# A nanobody against a Toprim domain-containing protein

The starting design was a 125-residue nanobody, modelled against a Toprim domain-containing protein from Acidobacteriota.

Target sequence: MLCATSGSKGGLYAWEQVQQCSEVILVEGLFDYAVLWQAGFRHLTCSLGAHLNTYQFRQLCDRPRTVFLTFDVDANGSGQQASQQLAQRLRAQGIAARRVLLPEGHDPNSFFVHGGDAGQFQALLGVAQP

Starting nanobody: QVQLVESGGGSVQAGGSLRLSCAASGQTSSIDFMGWFRQAPGKEREGVAALRWSSGSTYYADSVKGRFTVSLDNAKNTVYLQMNSLKPEDTALYYCAAFAFPTDGAHAGELYLYWGQGTQVTVSA

Predicted starting complex, target first:
Amino acid sequence: MLCATSGSKGGLYAWEQVQQCSEVILVEGLFDYAVLWQAGFRHLTCSLGAHLNTYQFRQLCDRPRTVFLTFDVDANGSGQQASQQLAQRLRAQGIAARRVLLPEGHDPNSFFVHGGDAGQFQALLGVAQP
Amino acid sequence: QVQLVESGGGSVQAGGSLRLSCAASGQTSSIDFMGWFRQAPGKEREGVAALRWSSGSTYYADSVKGRFTVSLDNAKNTVYLQMNSLKPEDTALYYCAAFAFPTDGAHAGELYLYWGQGTQVTVSA
């Protein structure tokens, strides 16, 4: 108990809740995490930063799973390229990485504000791109 | 269990200021994040500002950066939202929210998201 709590420095948020899951939704920001949580998605974790660190990457790779990468796409496309590169790195480790493409460049927080709902997000998970 | 009670909402003219408070009670030592969301009529809730208790790190929506400041009074288990340069677009029901790891009850040992009842902020042109 104490070791698990203290040993999670710099790790994925609430990782213990999803470590055993065969599918995990990964978002970048806290607000994205909270709105998906409220919409009923529980296979959910968050990097709480602009980039995954080495420890977070190893957490995703500690067992076979599908990871739904739900990252921001910025106006110049660099976020989309970074997401593709992360997906390739995960696949090299045996992880089924899928990229969730939200319409109009939204992140989850802005998606719901602009009329998105849980059913639509679930459908986007179903068509997420390799 | 964690309970959250908001206060400080009200009506103000555009350009004005308000300070919201959110007092946490119950298992407050289990709180990891605490912050503010808002819901305008006909829209879903959106994140506004939040603070991680352990590190003091703050997070802001782009629409409020530079105008809103979130802060924590550890002694009172209270998070504040200072809202300056208010705009009519800031009109919404403001909710306090907390992610916590409760030690008893139905969600013991699990991350859980607690919500307050909300406080109304109205900004007139």
């Amino acid at each position: 108990m104490l070791c698990a709590t203290s040993g999670s420095k710099g790790g994925l948020y609430a990782w213990e809740q999803v470590q055993q899951c065969s599918e995990v939704i990964l978002v970048e920001g806290l607000f994205d995490y909270a709105v998906l949580w409220q919409a009923g998605f529980r296979h959910l974790t968050c990097s709480l930063g602009a980039h995954l660190n080495t420890y977070q990457f190893r957490q995703l790779c500690d067992r076979p799973r599908t990871v739904f990468l739900t990252f921001d796409v910025d106006a110049n496309g660099s976020g989309q390229q970074a997401s593709q590169q992360l997906a390739q790195r995960l696949r090299a480790q045996g992880i089924a990485a899928r990229r969730v493409l939200l319409p109009e460049g939204h992140d989850p927080n802005s998606f719901f504000v602009h009329g998105g709902d849980a059913g639509q997000f679930q459908a986007l998970l179903g068509v997420a791109q390799p | 269990q964690v309970q959250l009670v908001e206060s400080g909402g009200g009506s103000v003219q555009a350009g004005g200021s308000l300070r919201l408070s959110c007092a946490a009670s119950g298992q407050t030592s289990s709180i990891d994040f605490m912050g503010w969301f808002r819901q305008a009529p006909g829209k879903e809730r959106e994140g506004v500002a939040a603070l991680r208790w352990s590190s003091g790190s703050t997070y802001y929506a782009d629409s409020v950066k530079g105008r809103f400041t979130v802060s924590l009074d550890n002694a009172k288990n209270t998070v504040y939202l200072q809202m300056n340069s208010l705009k009519p677009e800031d009109t919404a029901l403001y909710y306090c929210a907390a992610f916590a790891f409760p030690t008893d009850g139905a969600h013991a040992g699990e991350l859980y998201l607690y919500w307050g009842q909300g406080t109304q902020v109205t900004v007139s042109a």

Residues are numbered sequentially along each chain, without an antibody numbering scheme. All structures and effects described here were computed, with predicted complexes judged at their interface, and none was measured.

The nanobody sat against a largely helical surface. From CDR1, Asp32 and Phe33 met the target's loop residue Tyr13, as did Arg52 from CDR2. From CDR3, Phe99, Leu111 and Leu113 covered the helix bearing target Tyr33, Ala34 and Trp37. The framework took part too: Phe37 joined CDR2's Ala50 against target Phe31, Trp115 hydrogen-bonded to target Gln38, and residues between 44 and 47 reached target Asn109, Phe112 and Val113.

Each mutant was compared with the parent sequence, meaning the best design up to that point.

## CDR3 and CDR1 across the target's aromatic surface

With F99Y/F101I/L113Y, binding would probably be severely compromised. In the parent, Phe99 had packed against target Leu30, Tyr33, Ala34 and Trp37, Leu113 had rested on Trp37, and Phe101 had grazed Gln17. The mutant could not be placed with confidence. Two tyrosines may have crowded this surface, but no single mutation could be blamed.

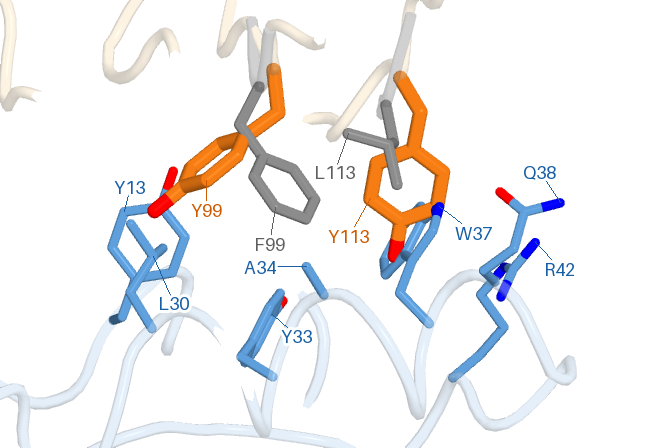
F99Y and L113Y laid onto the parent's pose near target Tyr33, Ala34 and Trp37, with old side chains gray, new ones orange and target residues blue. The close-ups each come from a single predicted structure, whose polar contacts are dashed; the discussion ignores those that don't recur across predictions.

For F33W/S54N/Y112G, predicted binding went up, and this mutant became the parent sequence. Trp33 kept phenylalanine's packing on target Tyr13 and Leu30, gave up Leu48, and added a hydrogen bond to Tyr13, something an indole NH allows and a phenyl ring does not. Binder Phe99 lost touch with Leu30. Position 54 made no consistent contact, and position 112 only brushed target Trp37 before and after. Tryptophan was thus a plausible contributor, though its share was not isolated.

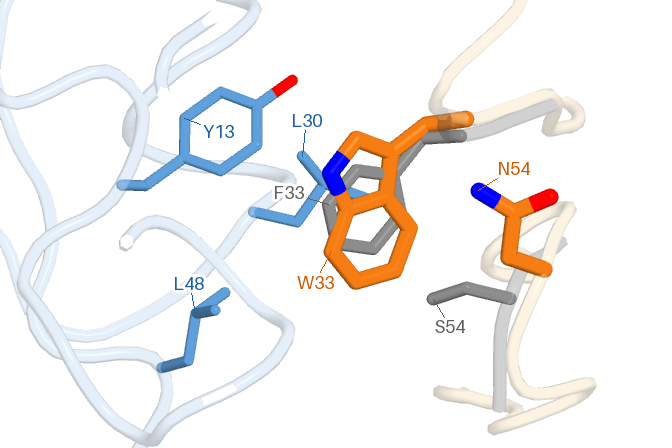
F33W and S54N, shown with target Tyr13, Leu30 and Leu48.

The E110T/L111I/L113F mutant performed far worse than the parent in the prediction. Ile111 kept target Trp37 but lost Tyr13 and Tyr33, while Phe113 traded target Gln38 for Ala34. Position 110 still only skimmed target Gln17, and binder Phe99 picked up Tyr13. The CDR3 packing had been rearranged, with no clear culprit.

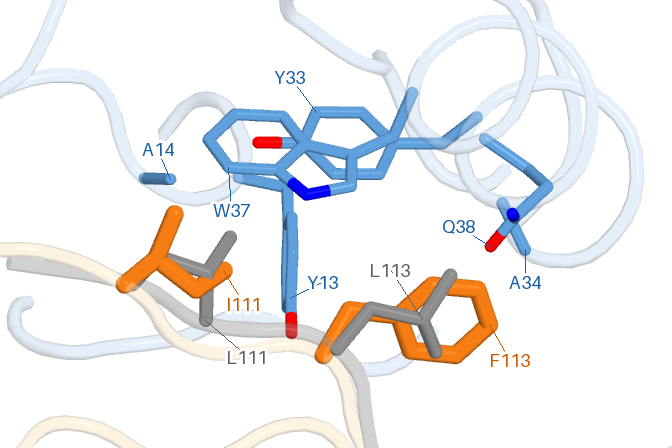
L111I and L113F beside target Tyr13, Tyr33, Ala34, Trp37 and Gln38.

L111I alone was predicted to do essentially nothing to binding, and the parent was kept. Isoleucine again let go of target Tyr13 and Tyr33, packing instead on Gln17 and Trp37, while binder Arg52 gained target Leu30. Either aliphatic shape seemed acceptable, so this mutation by itself did not account for the preceding loss.

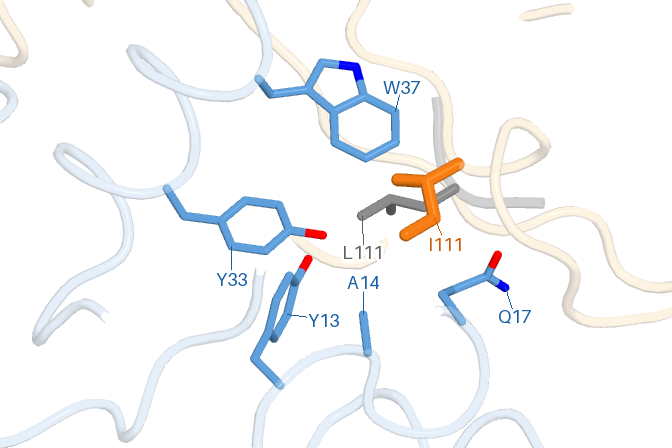
L111I among target Tyr13, Gln17, Tyr33 and Trp37.

## Around target Tyr13, Trp37 and Phe31

The computed affinity of D32V came out far behind the parent's. Asp32 had both packed against target Tyr13 and hydrogen-bonded to it, and with valine no reliable pose emerged. A branched hydrocarbon cannot accept a hydrogen bond, which may have been part of the problem.

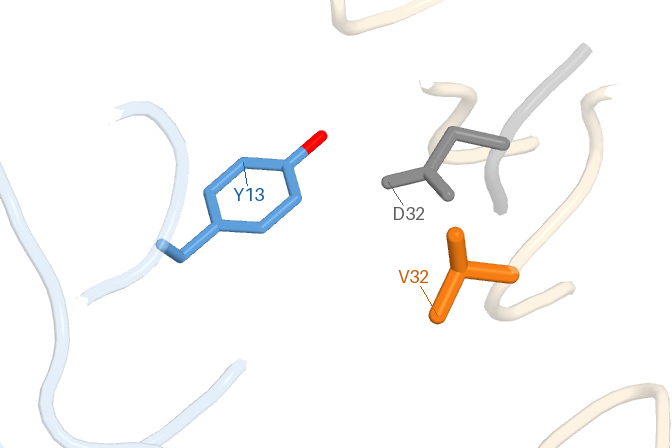
D32V next to target Tyr13.

L113D would probably leave binding unchanged, and it was not carried forward. Leucine had packed on target Trp37 and Gln38; aspartate still lay against Trp37 and hydrogen-bonded to both. Both target side chains carry NH donors, so the new bonds may have offset the lost hydrophobic contact and the cost of stripping water from a carboxylate.

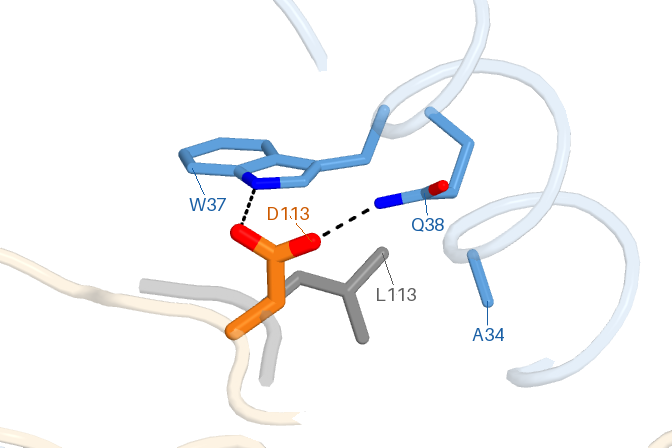
D32F's predecessor L113D with target Ala34, Trp37 and Gln38.

With D32F, predicted binding fell steeply. An aromatic ring might in principle stack on target Tyr13, but it could not supply aspartate's hydrogen bond, and the model found no convincing placement. A large nonpolar side chain served no better than a small one.

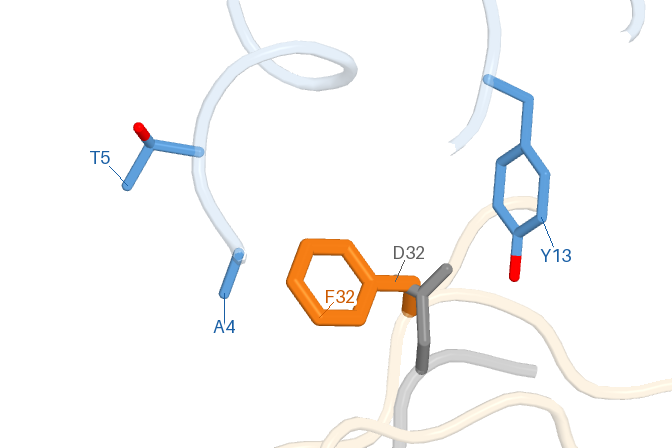
D32F near target Ala4, Thr5 and Tyr13.

Against the target, A50P was computed to perform far worse than the parent. Ala50 had tucked its methyl group against target Phe31, whereas the mutant had no dependable pose. Proline lacks a backbone NH and restricts the chain, so it may have distorted the strand leading into CDR2.

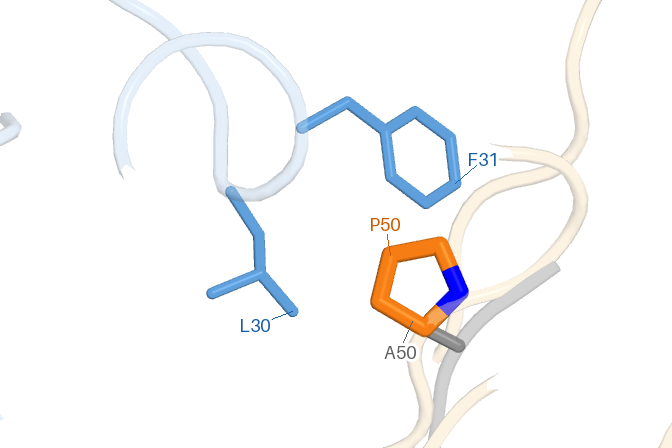
A50P laid onto the parent's pose beside target Leu30 and Phe31.

The prediction for F99L was reduced binding. Phe99 had spanned target Tyr33, Ala34 and Trp37. Leucine kept Tyr33 and reached Tyr13 but left the other two, and binder Leu111 slipped off Tyr13. The broad phenyl ring apparently covered this helix face better than a smaller branched chain.

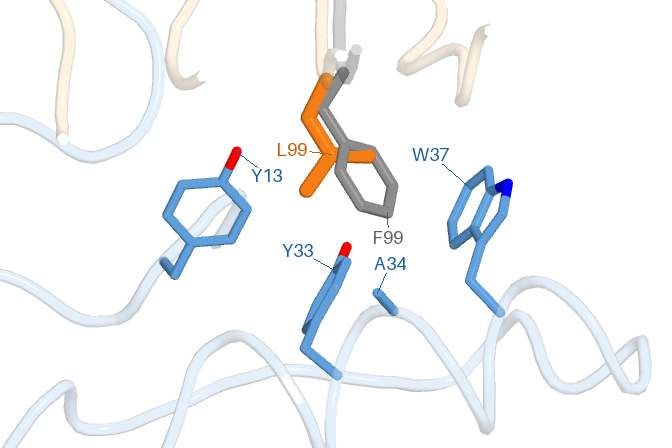
F99L facing target Tyr13, Tyr33, Ala34 and Trp37.

## The rim near target Gln17 and the Tyr13 loop

The modelled affinity of E110G came out even with that of the parent, which was retained. Glutamate and glycine alike scarcely touched target Gln17, suggesting that this CDR3 side chain contributed little. Binder Leu111 lost its packing on target Tyr13 at no evident cost.

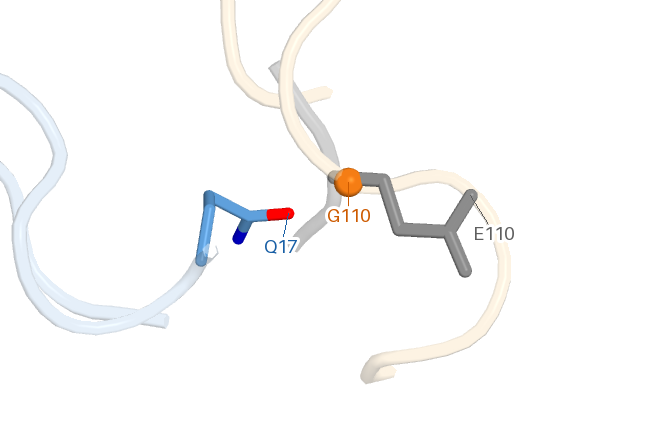
E110G near target Gln17.

D32M would probably compromise binding badly. Methionine is flexible enough to fit many spaces, yet exchanging it for the aspartate bonded to target Tyr13 again left the pose uncertain. Nonpolar side chains of quite different shapes had now fared alike, pointing to a need for aspartate's compact, charged group.

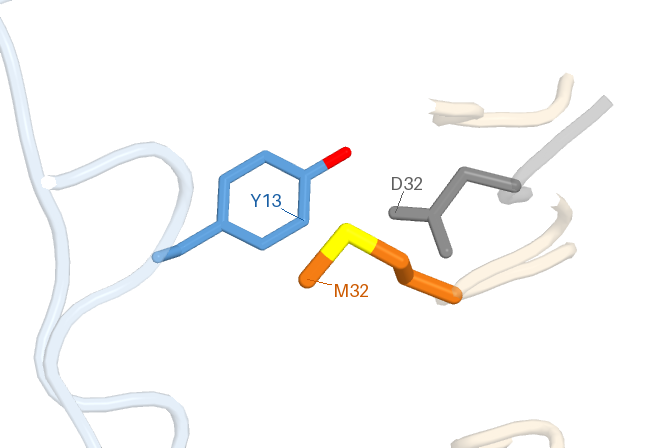
D32M alongside target Tyr13.

For R52Y, the predicted direction was downward. In this parent, Arg52 made only glancing contact with target Ser6, Tyr13 and Leu48. Tyrosine extended that to Gly7 and Leu30 without packing firmly anywhere. A rigid ring may have fitted awkwardly here, though such faint contacts did not explain the loss.

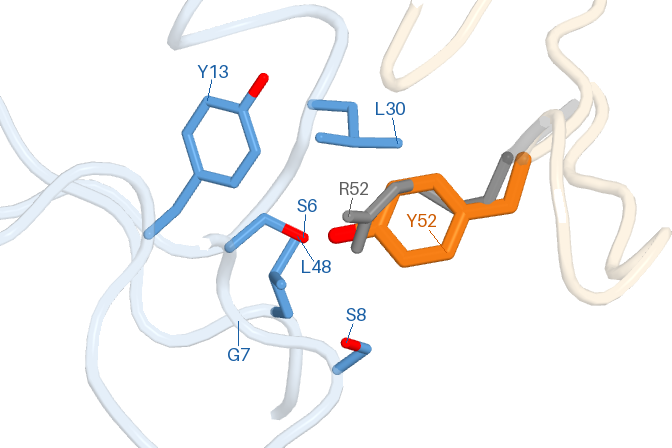
R52Y near target Ser6, Gly7, Tyr13, Leu30 and Leu48.

F101R performed better than the parent in the model and replaced it. Phe101 had only brushed target Cys3 and Gln17, whereas arginine formed a salt bridge with target Glu16. Binder Leu111 lost Tyr13 along the way. A long, positively charged side chain seemed to exploit an acidic neighbour that the ring had left unused.

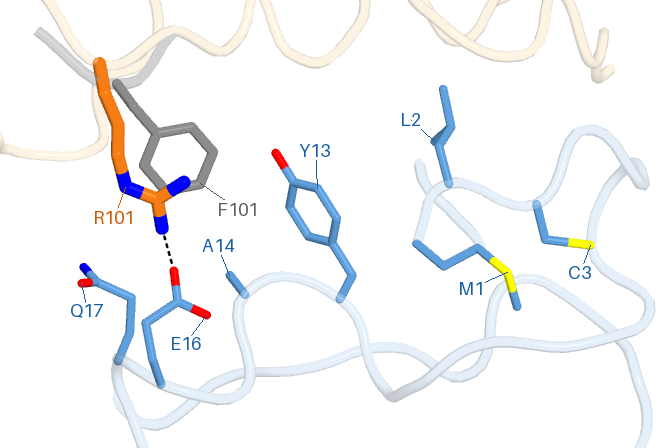
F101R with target Cys3, Glu16 and Gln17.

N54S/R101L/G112Y was predicted to reduce binding sharply. Leu101 lost the salt bridge to target Glu16 and merely grazed Gln17. The restored Ser54 and Tyr112 made no lasting contact, although the backbone of binder Gly109 gained a hydrogen bond to Gln17. Losing the charge pair probably mattered, but the two reversions may also have contributed, perhaps through loop shape.

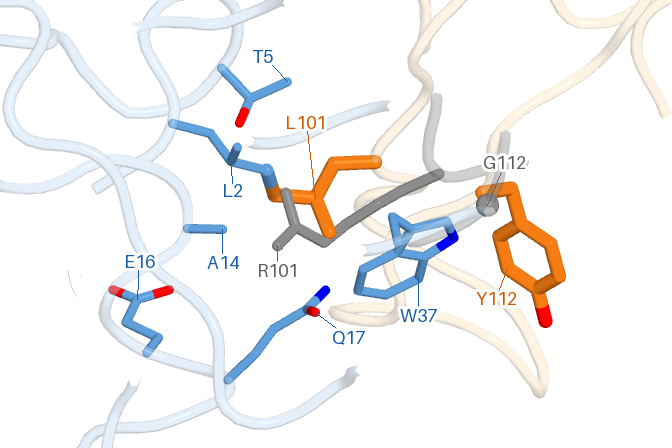
R101L and G112Y with target Glu16, Gln17 and Trp37.

## Near target Leu30 and the adjoining helix face

The predicted affinity of R52L came out ahead, making it the new parent sequence. Arg52 had by now been packing on target Tyr13; leucine only lightly touched Leu30, and binder Leu111 gained target Gln17. The contacts offered little explanation. Since tyrosine had done worse than arginine, a smaller nonpolar side chain may simply have let its neighbours settle.

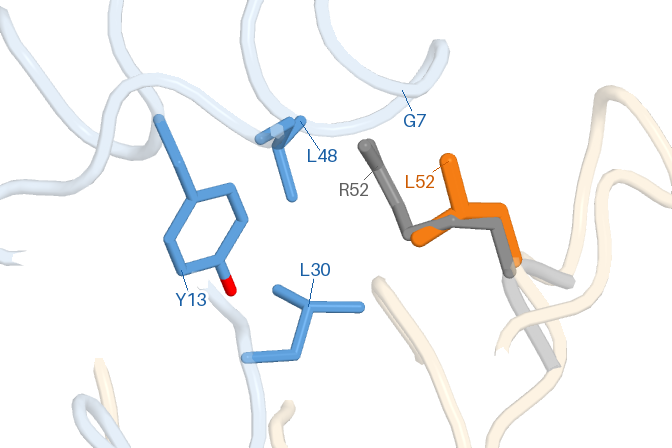
R52L near target Gly7, Tyr13, Leu30 and Leu48.

W33A would probably weaken binding. Trp33 had hydrogen-bonded to target Tyr13 and packed on Tyr13, Leu30 and Ala34, while alanine could hardly reach Tyr13 and Leu30. Binder Asp32 also lost its hydrogen bond to Tyr13. The indole therefore seemed both to fill space and to support its neighbour's interaction.

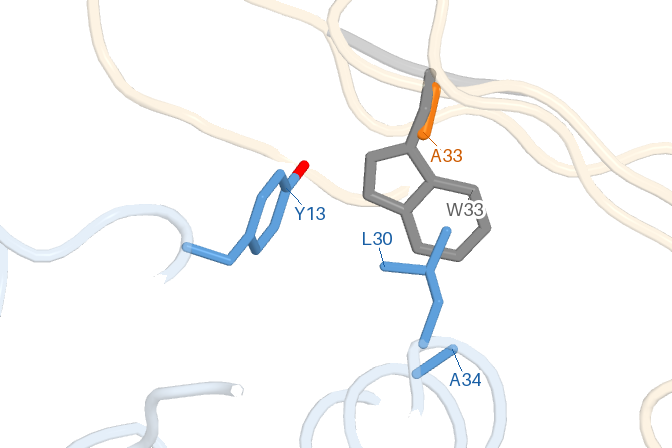
W33A with target Tyr13, Leu30 and Ala34.

With D32Q/F99L/L113F, predicted binding dropped far below the parent's. The mutations replaced the aspartate at target Tyr13 and the CDR3 side chains covering target Tyr33, Ala34, Trp37 and Gln38, and no trustworthy pose remained. F99L had already been costly alone, so this mutant could not show whether polar glutamine might stand in for aspartate.

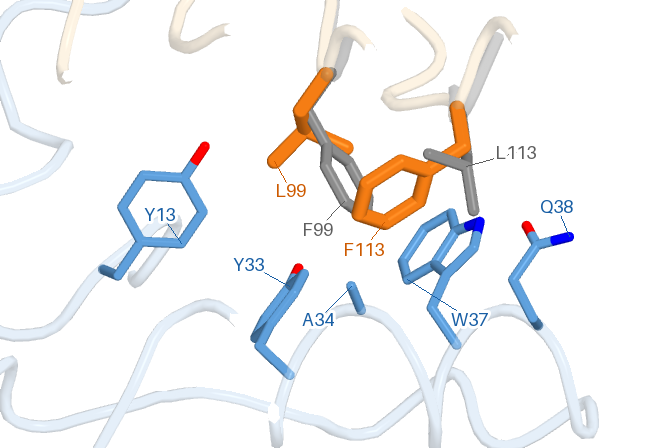
L113F and F99L beside target Tyr33, Ala34, Trp37 and Gln38.

## The whole interface

The best design overall carried F33W/R52L/S54N/F101R/Y112G. It was predicted to bind far better than the starting nanobody, and its interface was modelled with confidence.

Final nanobody: QVQLVESGGGSVQAGGSLRLSCAASGQTSSIDWMGWFRQAPGKEREGVAALLWNSGSTYYADSVKGRFTVSLDNAKNTVYLQMNSLKPEDTALYYCAAFARPTDGAHAGELGLYWGQGTQVTVSA

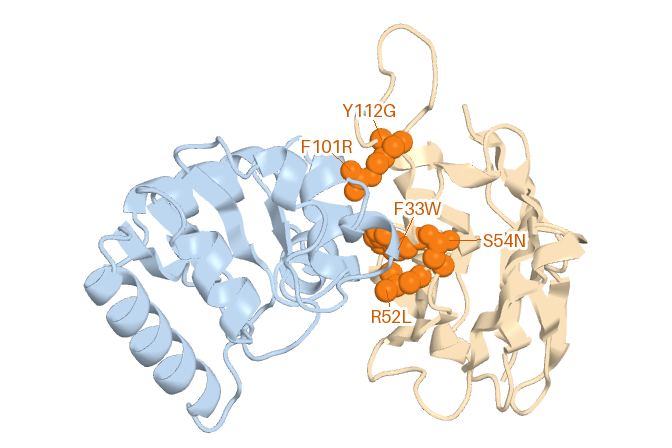
The final complex, with the target pale blue, the binder pale orange and side chains that differ from the start as orange spheres.

The predictions favored a binder that engaged target Tyr13 with both packing and hydrogen bonds, through aspartate at position 32 and tryptophan at 33. They favored phenylalanine at 99 across target Tyr33, Ala34 and Trp37, arginine at 101 opposite target Glu16, and leucine over arginine or tyrosine at 52. Binder Ala50 and Phe37 covered target Phe31, while the framework held target Gln38, Asn109, Phe112 and Val113, although those framework positions were never varied.

There was latitude elsewhere in CDR3, where glycine at 110, isoleucine at 111 and aspartate at 113 were each tolerated. The predictions argued against nonpolar replacements for Asp32, proline at 50, and smaller side chains at 33 or 99. Aromatic residues at 113 and leucine at 101 appeared only in poorly performing combinations, so they remained suspect without being individually tested.